The target is a zinc-ribbon domain-containing protein from Sphingopyxis, possibly a single domain of it.

Target sequence: MSREYVYEARDLVDAGAMHYNVLARCPCGHASILESIDLWDWFRRRGWDIRMRSVPRRLKCSACEDAGRARQGPSIELVRKEATVMLPSADMREFKREVQRRR

Starting minibinder sequence: NKFIEELFKTKEEKEALEKLKKSPHLLRTVAYLTMKKSKDYKKFKKEWRKKSDKKEELPNQNGSEVAKEQLEIIKKNPELQKVFVEQAIKLASQ

Structure prediction before any mutation:
């Protein structure tokens, strides 16, 4: 885990504000990159905990699911790479409001 | 799908098609990357947001139903069909 990750982005709002995306890597070897702001809005709308420590619990690996394998919790990492998975559009007004509130 | 298979004509393209047939998540990824190049990308994402309010868990992937909708859009647009085949080759060669 990088030192910057530990001290700079504690949740999905921080990640989005810092222009990071979420790399999710399953032990099976499958990996995907999720847009952090879209992922934040997905969690927010469901009342799920947005802290980085809590995010992996809500992720599924599509490769394991397609193969009928038991769900394994992925590891996550913050990256500045383009997303590889589409998510529903975030409410950008709500995101900007949340970023402003944290000032 | 027979229509999608007919888009793959050269030897290289057919090799990519065979890999897509073996990997549902690869097919979904190719459809997604194709949609990102579409002028309708933002519209599709907004429409999907409305559907996603049904409290489904977040998958690591686009679901099968979303991919079917993307493929239907691609089937109606020759430019997207070309992009779809190009993306299939690109990802299959990784």
């Amino acid at each position: 885990m990088s030192r910057e990750y530990v001290y700079e982005a504690r949740d999905l709002v921080d990640a989005g504000a810092m222009h990071y995306n979420v790399l999710a890597r399953c032990p099976c070897g499958h990996a995907s990159i999720l847009e952090s702001i879209d992922l934040w809005d997905w969690f927010r709308r469901r009342g799920w905990d947005i802290r980085m420590r809590s995010v992996p619990r809500r992720l599924k690996c599509s490769a394991c699911e397609d193969a009928g394998r038991a769900r394994q919790g992925p590891s996550i990492e913050l990256v500045r790479k383009e997303a590889t998975v589409m998510l529903p559009s975030a409410d950008m007004r709500e995101f900007k409001r949340e970023v402003q509130r944290r000032r | 799908n027979k229509f999608i298979e007919e888009l793959f004509k050269t030897k290289e393209e057919k090799e990519a098609l065979e890999k897509l047939k073996k990997s549902p998540h690869l097919l979904r990824t190719v459809a997604y990357l194709t949609m990102k190049k579409s002028k309708d990308y933002k519209k599709f994402k907004k429409e999907w947001r409305k559907k996603s309010d049904k409290k489904e868990e977040l998958p690591n992937q686009n679901g099968s139903e979303v991919a079917k909708e993307q493929l239907e859009i691609i089937k109606k647009n020759p430019e997207l069909q070309k992009v779809f085949v190009e993306q299939a080759i690109k990802l299959a060669s990784q």

Every structure and every effect on binding described here comes from computation, not from experiment.

## Step 1: K55D

K55D comes out level with the starting sequence in the prediction. The binder's loop residue Lys55 only grazes target Arg46, while Asp55 hydrogen-bonds to it through the backbone. The charge reversal brings no salt bridge, and the edit is not kept.

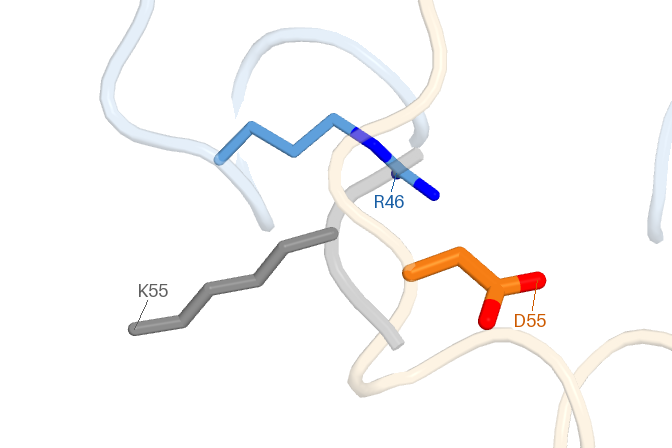
K55D beside target Arg46, with the old side chain in gray, the new one in orange and target residues in blue. The close-ups each come from a single predicted structure, whose polar contacts are dashed; a bond that most other predictions lack is treated as absent in the text.

## Step 2: H25N and K42E

Together, H25N and K42E come out ahead in the prediction and form the new parent sequence. In binder helix 3, His25 rests against target His30, whereas Asn25 hydrogen-bonds to the backbone of target Ala31, a natural partner for a small amide. In helix 4, Lys42 brushes target Ser89 and Glu42 has no lasting contact. Binder Asn60 and Ser64 also gain hydrogen bonds to target Ser62. Neither edit can be credited separately.

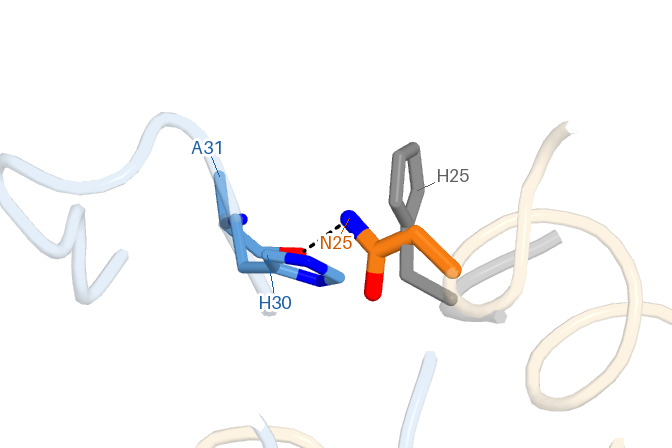
H25N with target His30 and Ala31, the old binder overlaid on the new pose.

## Step 3: K46E

The prediction puts K46E behind the parent sequence. Either side chain at this helix 4 position only skims target Ser89, but binder Lys45 loses its backbone hydrogen bond to that serine and binder Arg49 its salt bridge to target Asp41. The cost seems to arise through these neighbors.

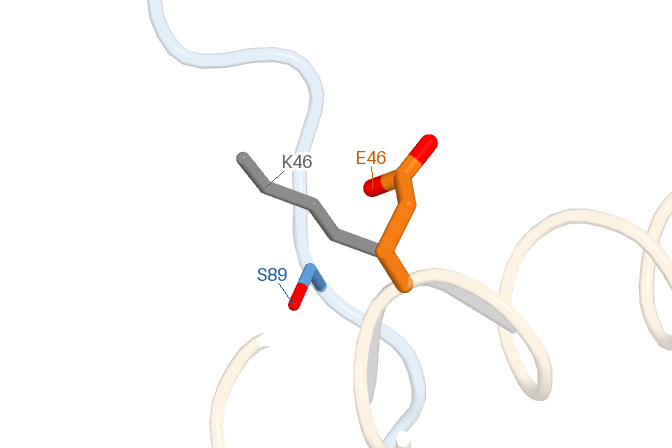
K46E near target Ser89.

## Step 4: K36I

K36I falls behind in the prediction and is dropped. Lys36, in binder helix 3, forms a salt bridge with target Glu82, while the uncharged isoleucine finds no stable partner. Other contacts shift both ways, but the lost charge pair is a likely cause.

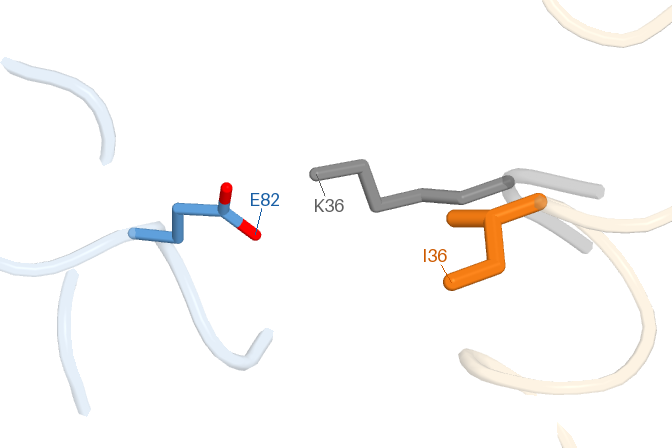
K36I and target Glu82.

## Step 5: W48Y

With W48Y the design comes out ahead in the prediction, and it becomes the parent sequence. Tryptophan and tyrosine in binder helix 4 both lie against target Met86, Leu87 and Pro88, a nonpolar stretch suited to an aromatic ring. The smaller ring may let the binder settle differently: its Asn25, Gln61 and Asn62 gain contacts with target Gly29, Leu59 and His30, respectively, though its Lys45 loses the backbone bond to target Ser89.

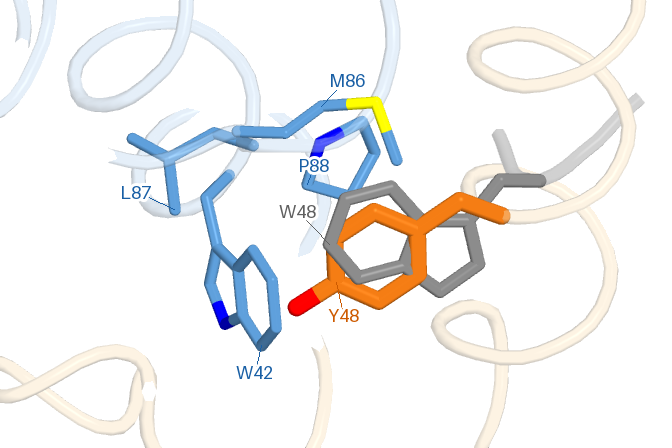
W48Y among target Trp42, Met86, Leu87 and Pro88.

## Step 6: N60D

N60D moves ahead in the prediction and is carried forward. In the binder loop, both residues touch target Lys60 and hydrogen-bond to the side chain and backbone of target Ser62. Aspartate keeps the shape and adds a negative charge, which may strengthen those bonds and suit the nearby lysine, although no salt bridge appears.

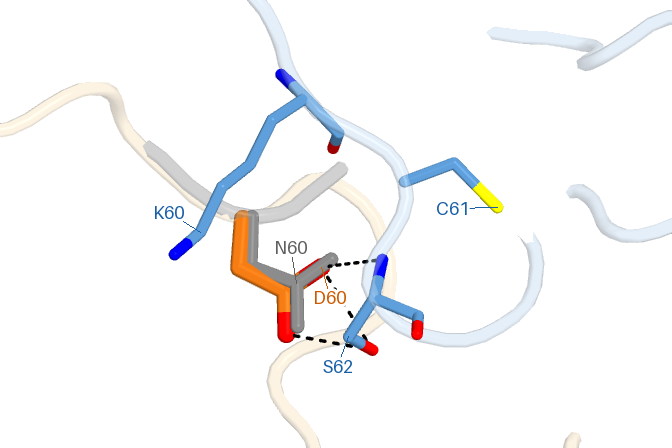
N60D with target Lys60, Cys61 and Ser62.

## Step 7: T29S and E56W

The pair T29S and E56W comes out behind in the prediction, so neither is kept. Thr29 in binder helix 3 sits against target Thr84, and serine, a methyl group smaller, hardly reaches it. In the loop, Glu56 grazes target Trp48, while Trp56 makes no persistent contact. Either edit could be responsible.

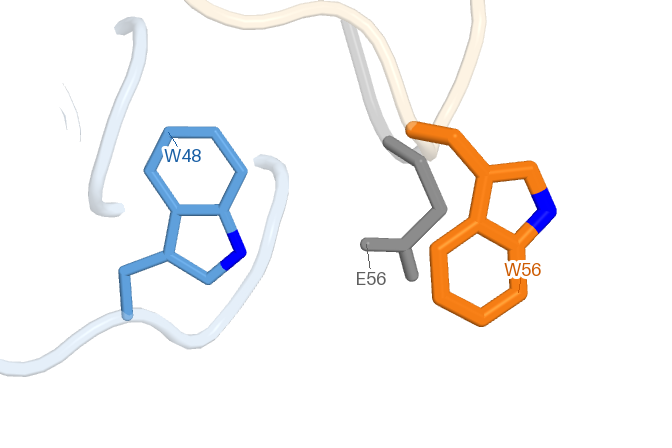
E56W near target Trp48.

## Step 8: V66I

V66I ties with the parent sequence in the prediction and is not adopted. Valine and isoleucine in binder helix 5 both make only glancing contact with target Met86, so the extra carbon seems to add little.

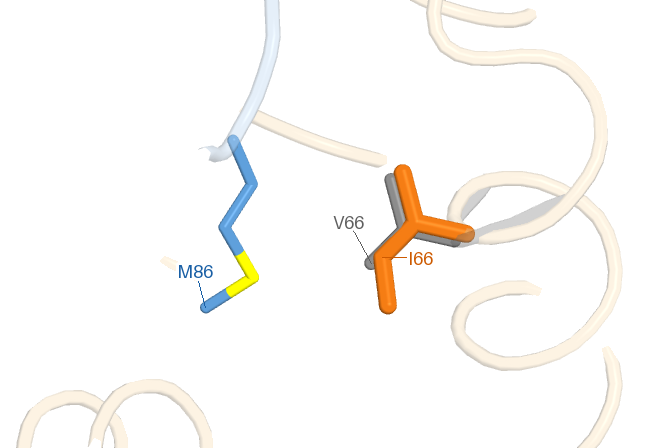
V66I beside target Met86.

## Step 9: E56V

E56V lands far behind in the prediction and is discarded. The model cannot place this variant on the target reliably, so its contacts are unknown. The slight touch between binder Glu56 and target Trp48 does not explain such a drop. The loop may prefer a polar residue here, which would also fit the E56W result.

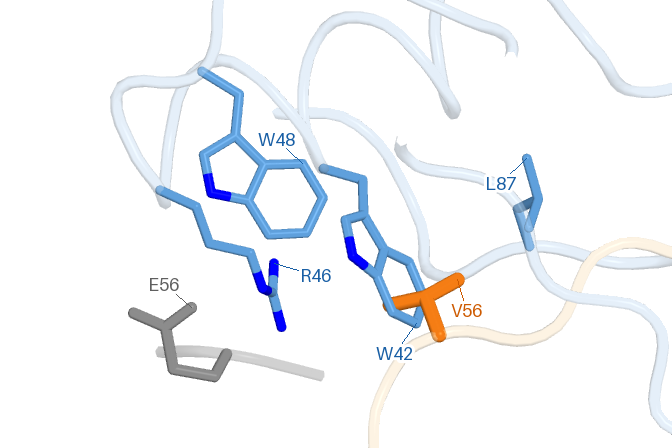
E56V overlaid on the earlier design's pose, with target Trp42, Arg46, Trp48 and Leu87.

## Step 10: Y41H

The prediction leaves Y41H about even with the parent sequence, which stays. Both rings, in binder helix 4, sit at the fringe of target Met86, suggesting that little depends on which is present.

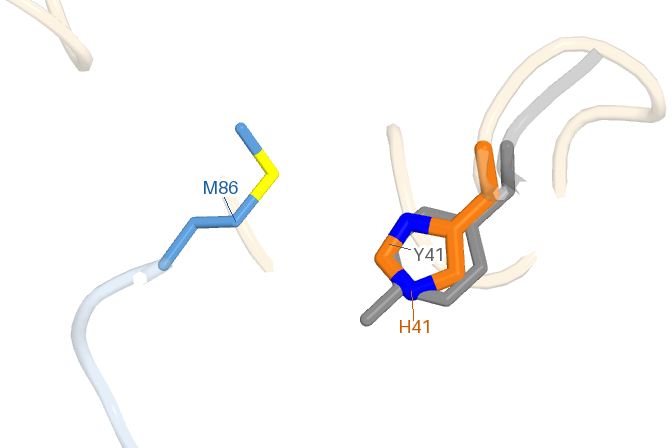
Y41H next to target Met86.

## Step 11: S52N

S52N comes out ahead in the prediction and joins the parent sequence. Ser52 in the binder loop touches target Trp42 and makes backbone hydrogen bonds with target Arg45 and Arg46. Asn52 keeps the Trp42 contact and the backbone bond with Arg45, reaches target Pro88, and hydrogen-bonds to both arginines through its side chain. The longer amide probably suits these hydrogen-bond donors. Binder Pro24 and Asn25 also gain contacts around target His30.

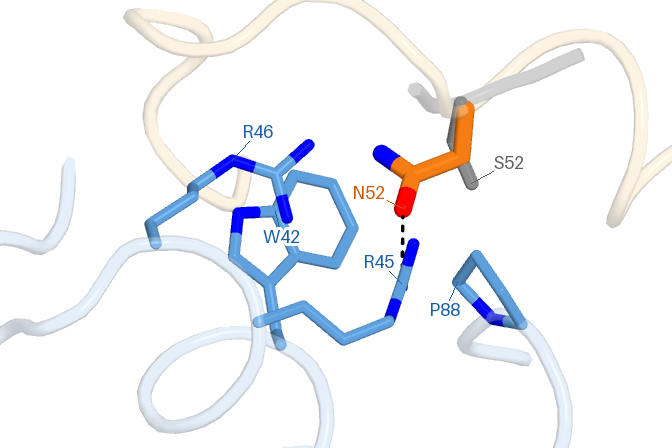
S52N among target Trp42, Arg45, Arg46 and Pro88.

## Step 12: Y48F and N52P

Combining Y48F and N52P puts the design far behind in the prediction, and both are dropped. Binder Phe48 covers target Met86, Leu87 and Pro88 as tyrosine does. Pro52, with no side-chain amide or backbone NH, loses all of the asparagine's contacts, and a new salt bridge from binder Asp53 to target Arg46 does not make up the difference. Proline is the likelier cause, but the edits are not separated.

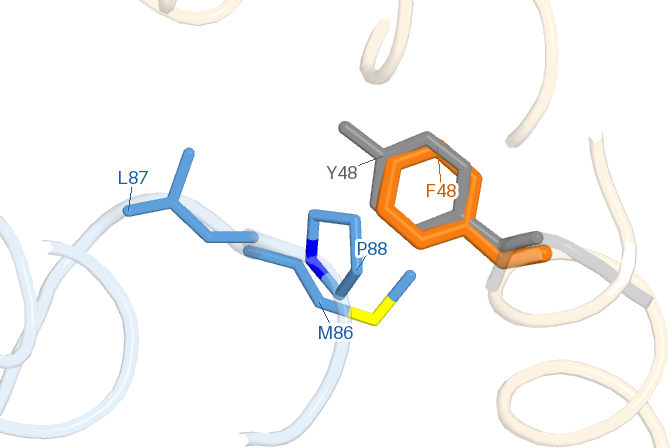
Y48F against target Met86, Leu87 and Pro88.

## Step 13: Y32R

Y32R trails the parent sequence by a wide margin in the prediction. Tyr32, in binder helix 3, lies across target Thr84, Val85 and Met86, whereas arginine offers only a hydrogen bond to the backbone of target Ala83. A flexible, charged side chain appears to be a poor substitute for a ring on this largely nonpolar surface.

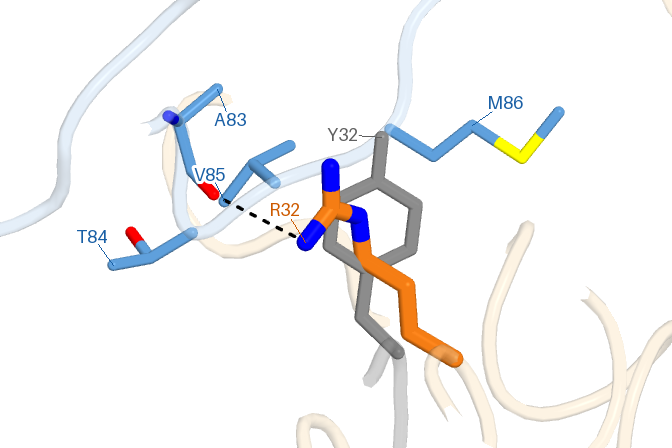
Y32R with target Ala83, Thr84, Val85 and Met86.

## Step 14: R28K

In the prediction, R28K comes out behind, and arginine stays. Arg28 in binder helix 3 hydrogen-bonds to target His30, while lysine merely brushes His30, Ala31, Thr84 and Val85. Since the charge is unchanged, the reach and bonding geometry of the guanidinium group probably matter.

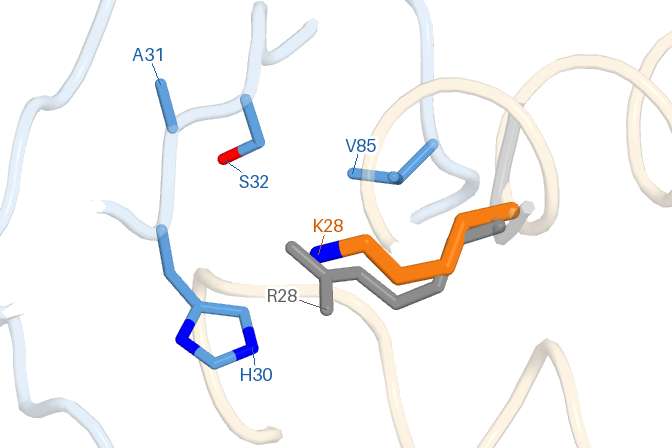
R28K near target His30, Ala31, Ser32 and Val85.

## Step 15: D60E

D60E drops far behind in the prediction and is set aside. Binder Glu60 still hydrogen-bonds to the side chain of target Ser62, but loses aspartate's bond to that backbone and its contact with target Lys60. Binder Asn52 also loses its bonds with target Arg45. Asparagine and aspartate both make the full set of contacts at position 60, so the extra methylene looks too long.

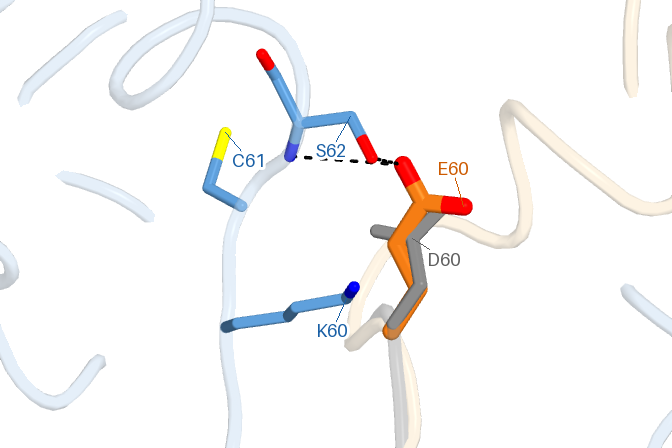
D60E with target Lys60, Cys61 and Ser62.

## Step 16: P59M

The prediction places P59M far behind the parent sequence. Pro59 in the binder loop nestles among target Leu39, Trp42, Trp48 and Leu59, and shares a backbone hydrogen bond with target Lys60. Methionine keeps only the Leu59 contact. Proline's compact, rigid ring likely both fits this hydrophobic pocket and holds the loop in shape.

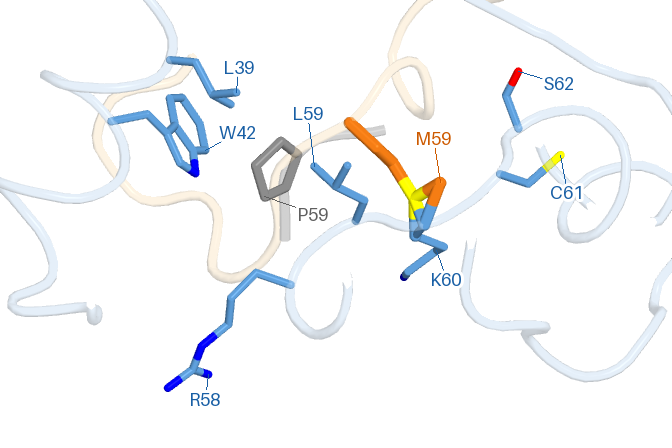
P59M among target Leu39, Trp42, Arg58, Leu59, Lys60, Cys61 and Ser62.

## Step 17: S64F

S64F comes out well behind in the prediction and is not kept. Ser64 in binder helix 5 hydrogen-bonds to target Ser62, while phenylalanine, which has no hydroxyl, leans on target His30 instead. Binder Asn25 and Arg28 gain hydrogen bonds, but binder Asn52 and Lys54 lose theirs with target Arg45 and Arg46, suggesting that the bulky ring displaces the loop.

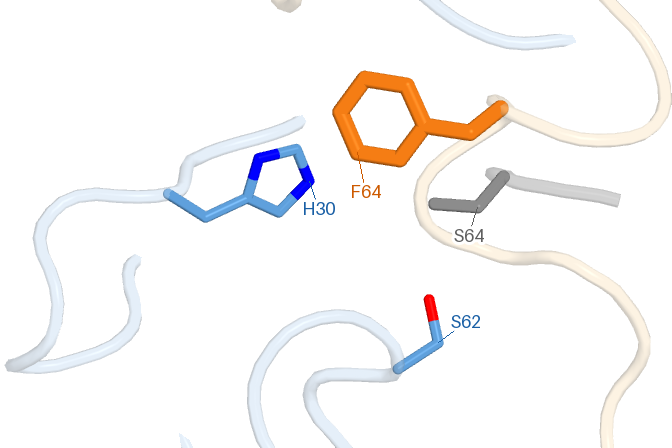
S64F with target His30 and Ser62.

## Step 18: F44K and N62R

F44K with N62R finishes far behind in the prediction, leaving the parent sequence unchanged. Phe44 in binder helix 4 rests on target Met86, and lysine has no stable contact. In the binder loop, Asn62 touches target His30 and hydrogen-bonds to target Ser62, while arginine only grazes the serine. Both edits trade a fitted side chain for a long, charged one, and their effects cannot be separated.

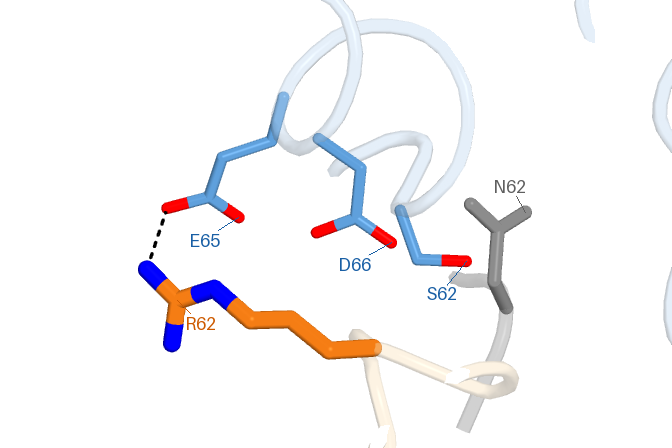
N62R with target Ser62, Glu65 and Asp66, the old binder overlaid on the new pose.

## The resulting design

The best design is the parent sequence from step 11, carrying H25N, K42E, W48Y, N60D and S52N. It comes out far ahead of the start in the prediction, with a confidently modelled interface.

Final sequence: NKFIEELFKTKEEKEALEKLKKSPNLLRTVAYLTMKKSKDYEKFKKEYRKKNDKKEELPDQNGSEVAKEQLEIIKKNPELQKVFVEQAIKLASQ

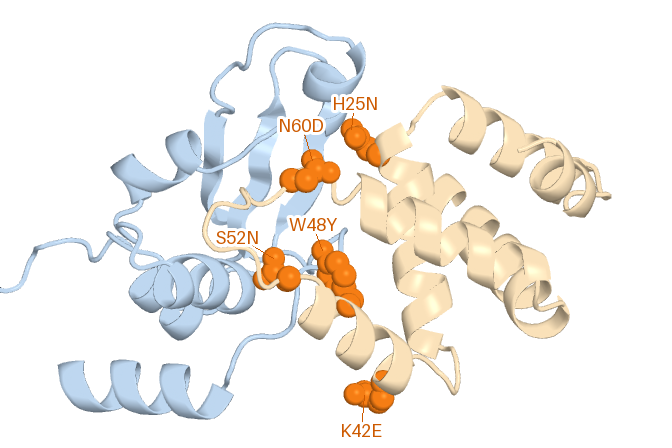
The final complex, with the target in pale blue, the binder in pale orange and the side chains that differ from the start as orange spheres.

## What the target wants

On the target's Thr84 to Pro88 stretch, the predictions favor aromatic cover: binder Tyr32, and tyrosine over tryptophan at 48, with Phe44 alongside. In the pocket lined by target Leu39, Trp42, Trp48 and Leu59, they favor binder Pro59.

The polar sites favor short hydrogen-bonding side chains: binder Asn52 for target Arg45 and Arg46, and binder Asp60 and Ser64 for target Ser62. Near target His30, binder arginine is preferred to lysine at 28. Binder Asn25 and Asn62 also meet this region, though each was varied only in a paired edit.

The predictions argue against lengthening binder Asp60, putting bulk at 64, replacing the rings at 32 or 59, or placing a hydrophobic residue at 56. They also favor keeping binder Lys36 and Lys46. The substitutions tried at binder positions 41, 55 and 66 make little predicted difference.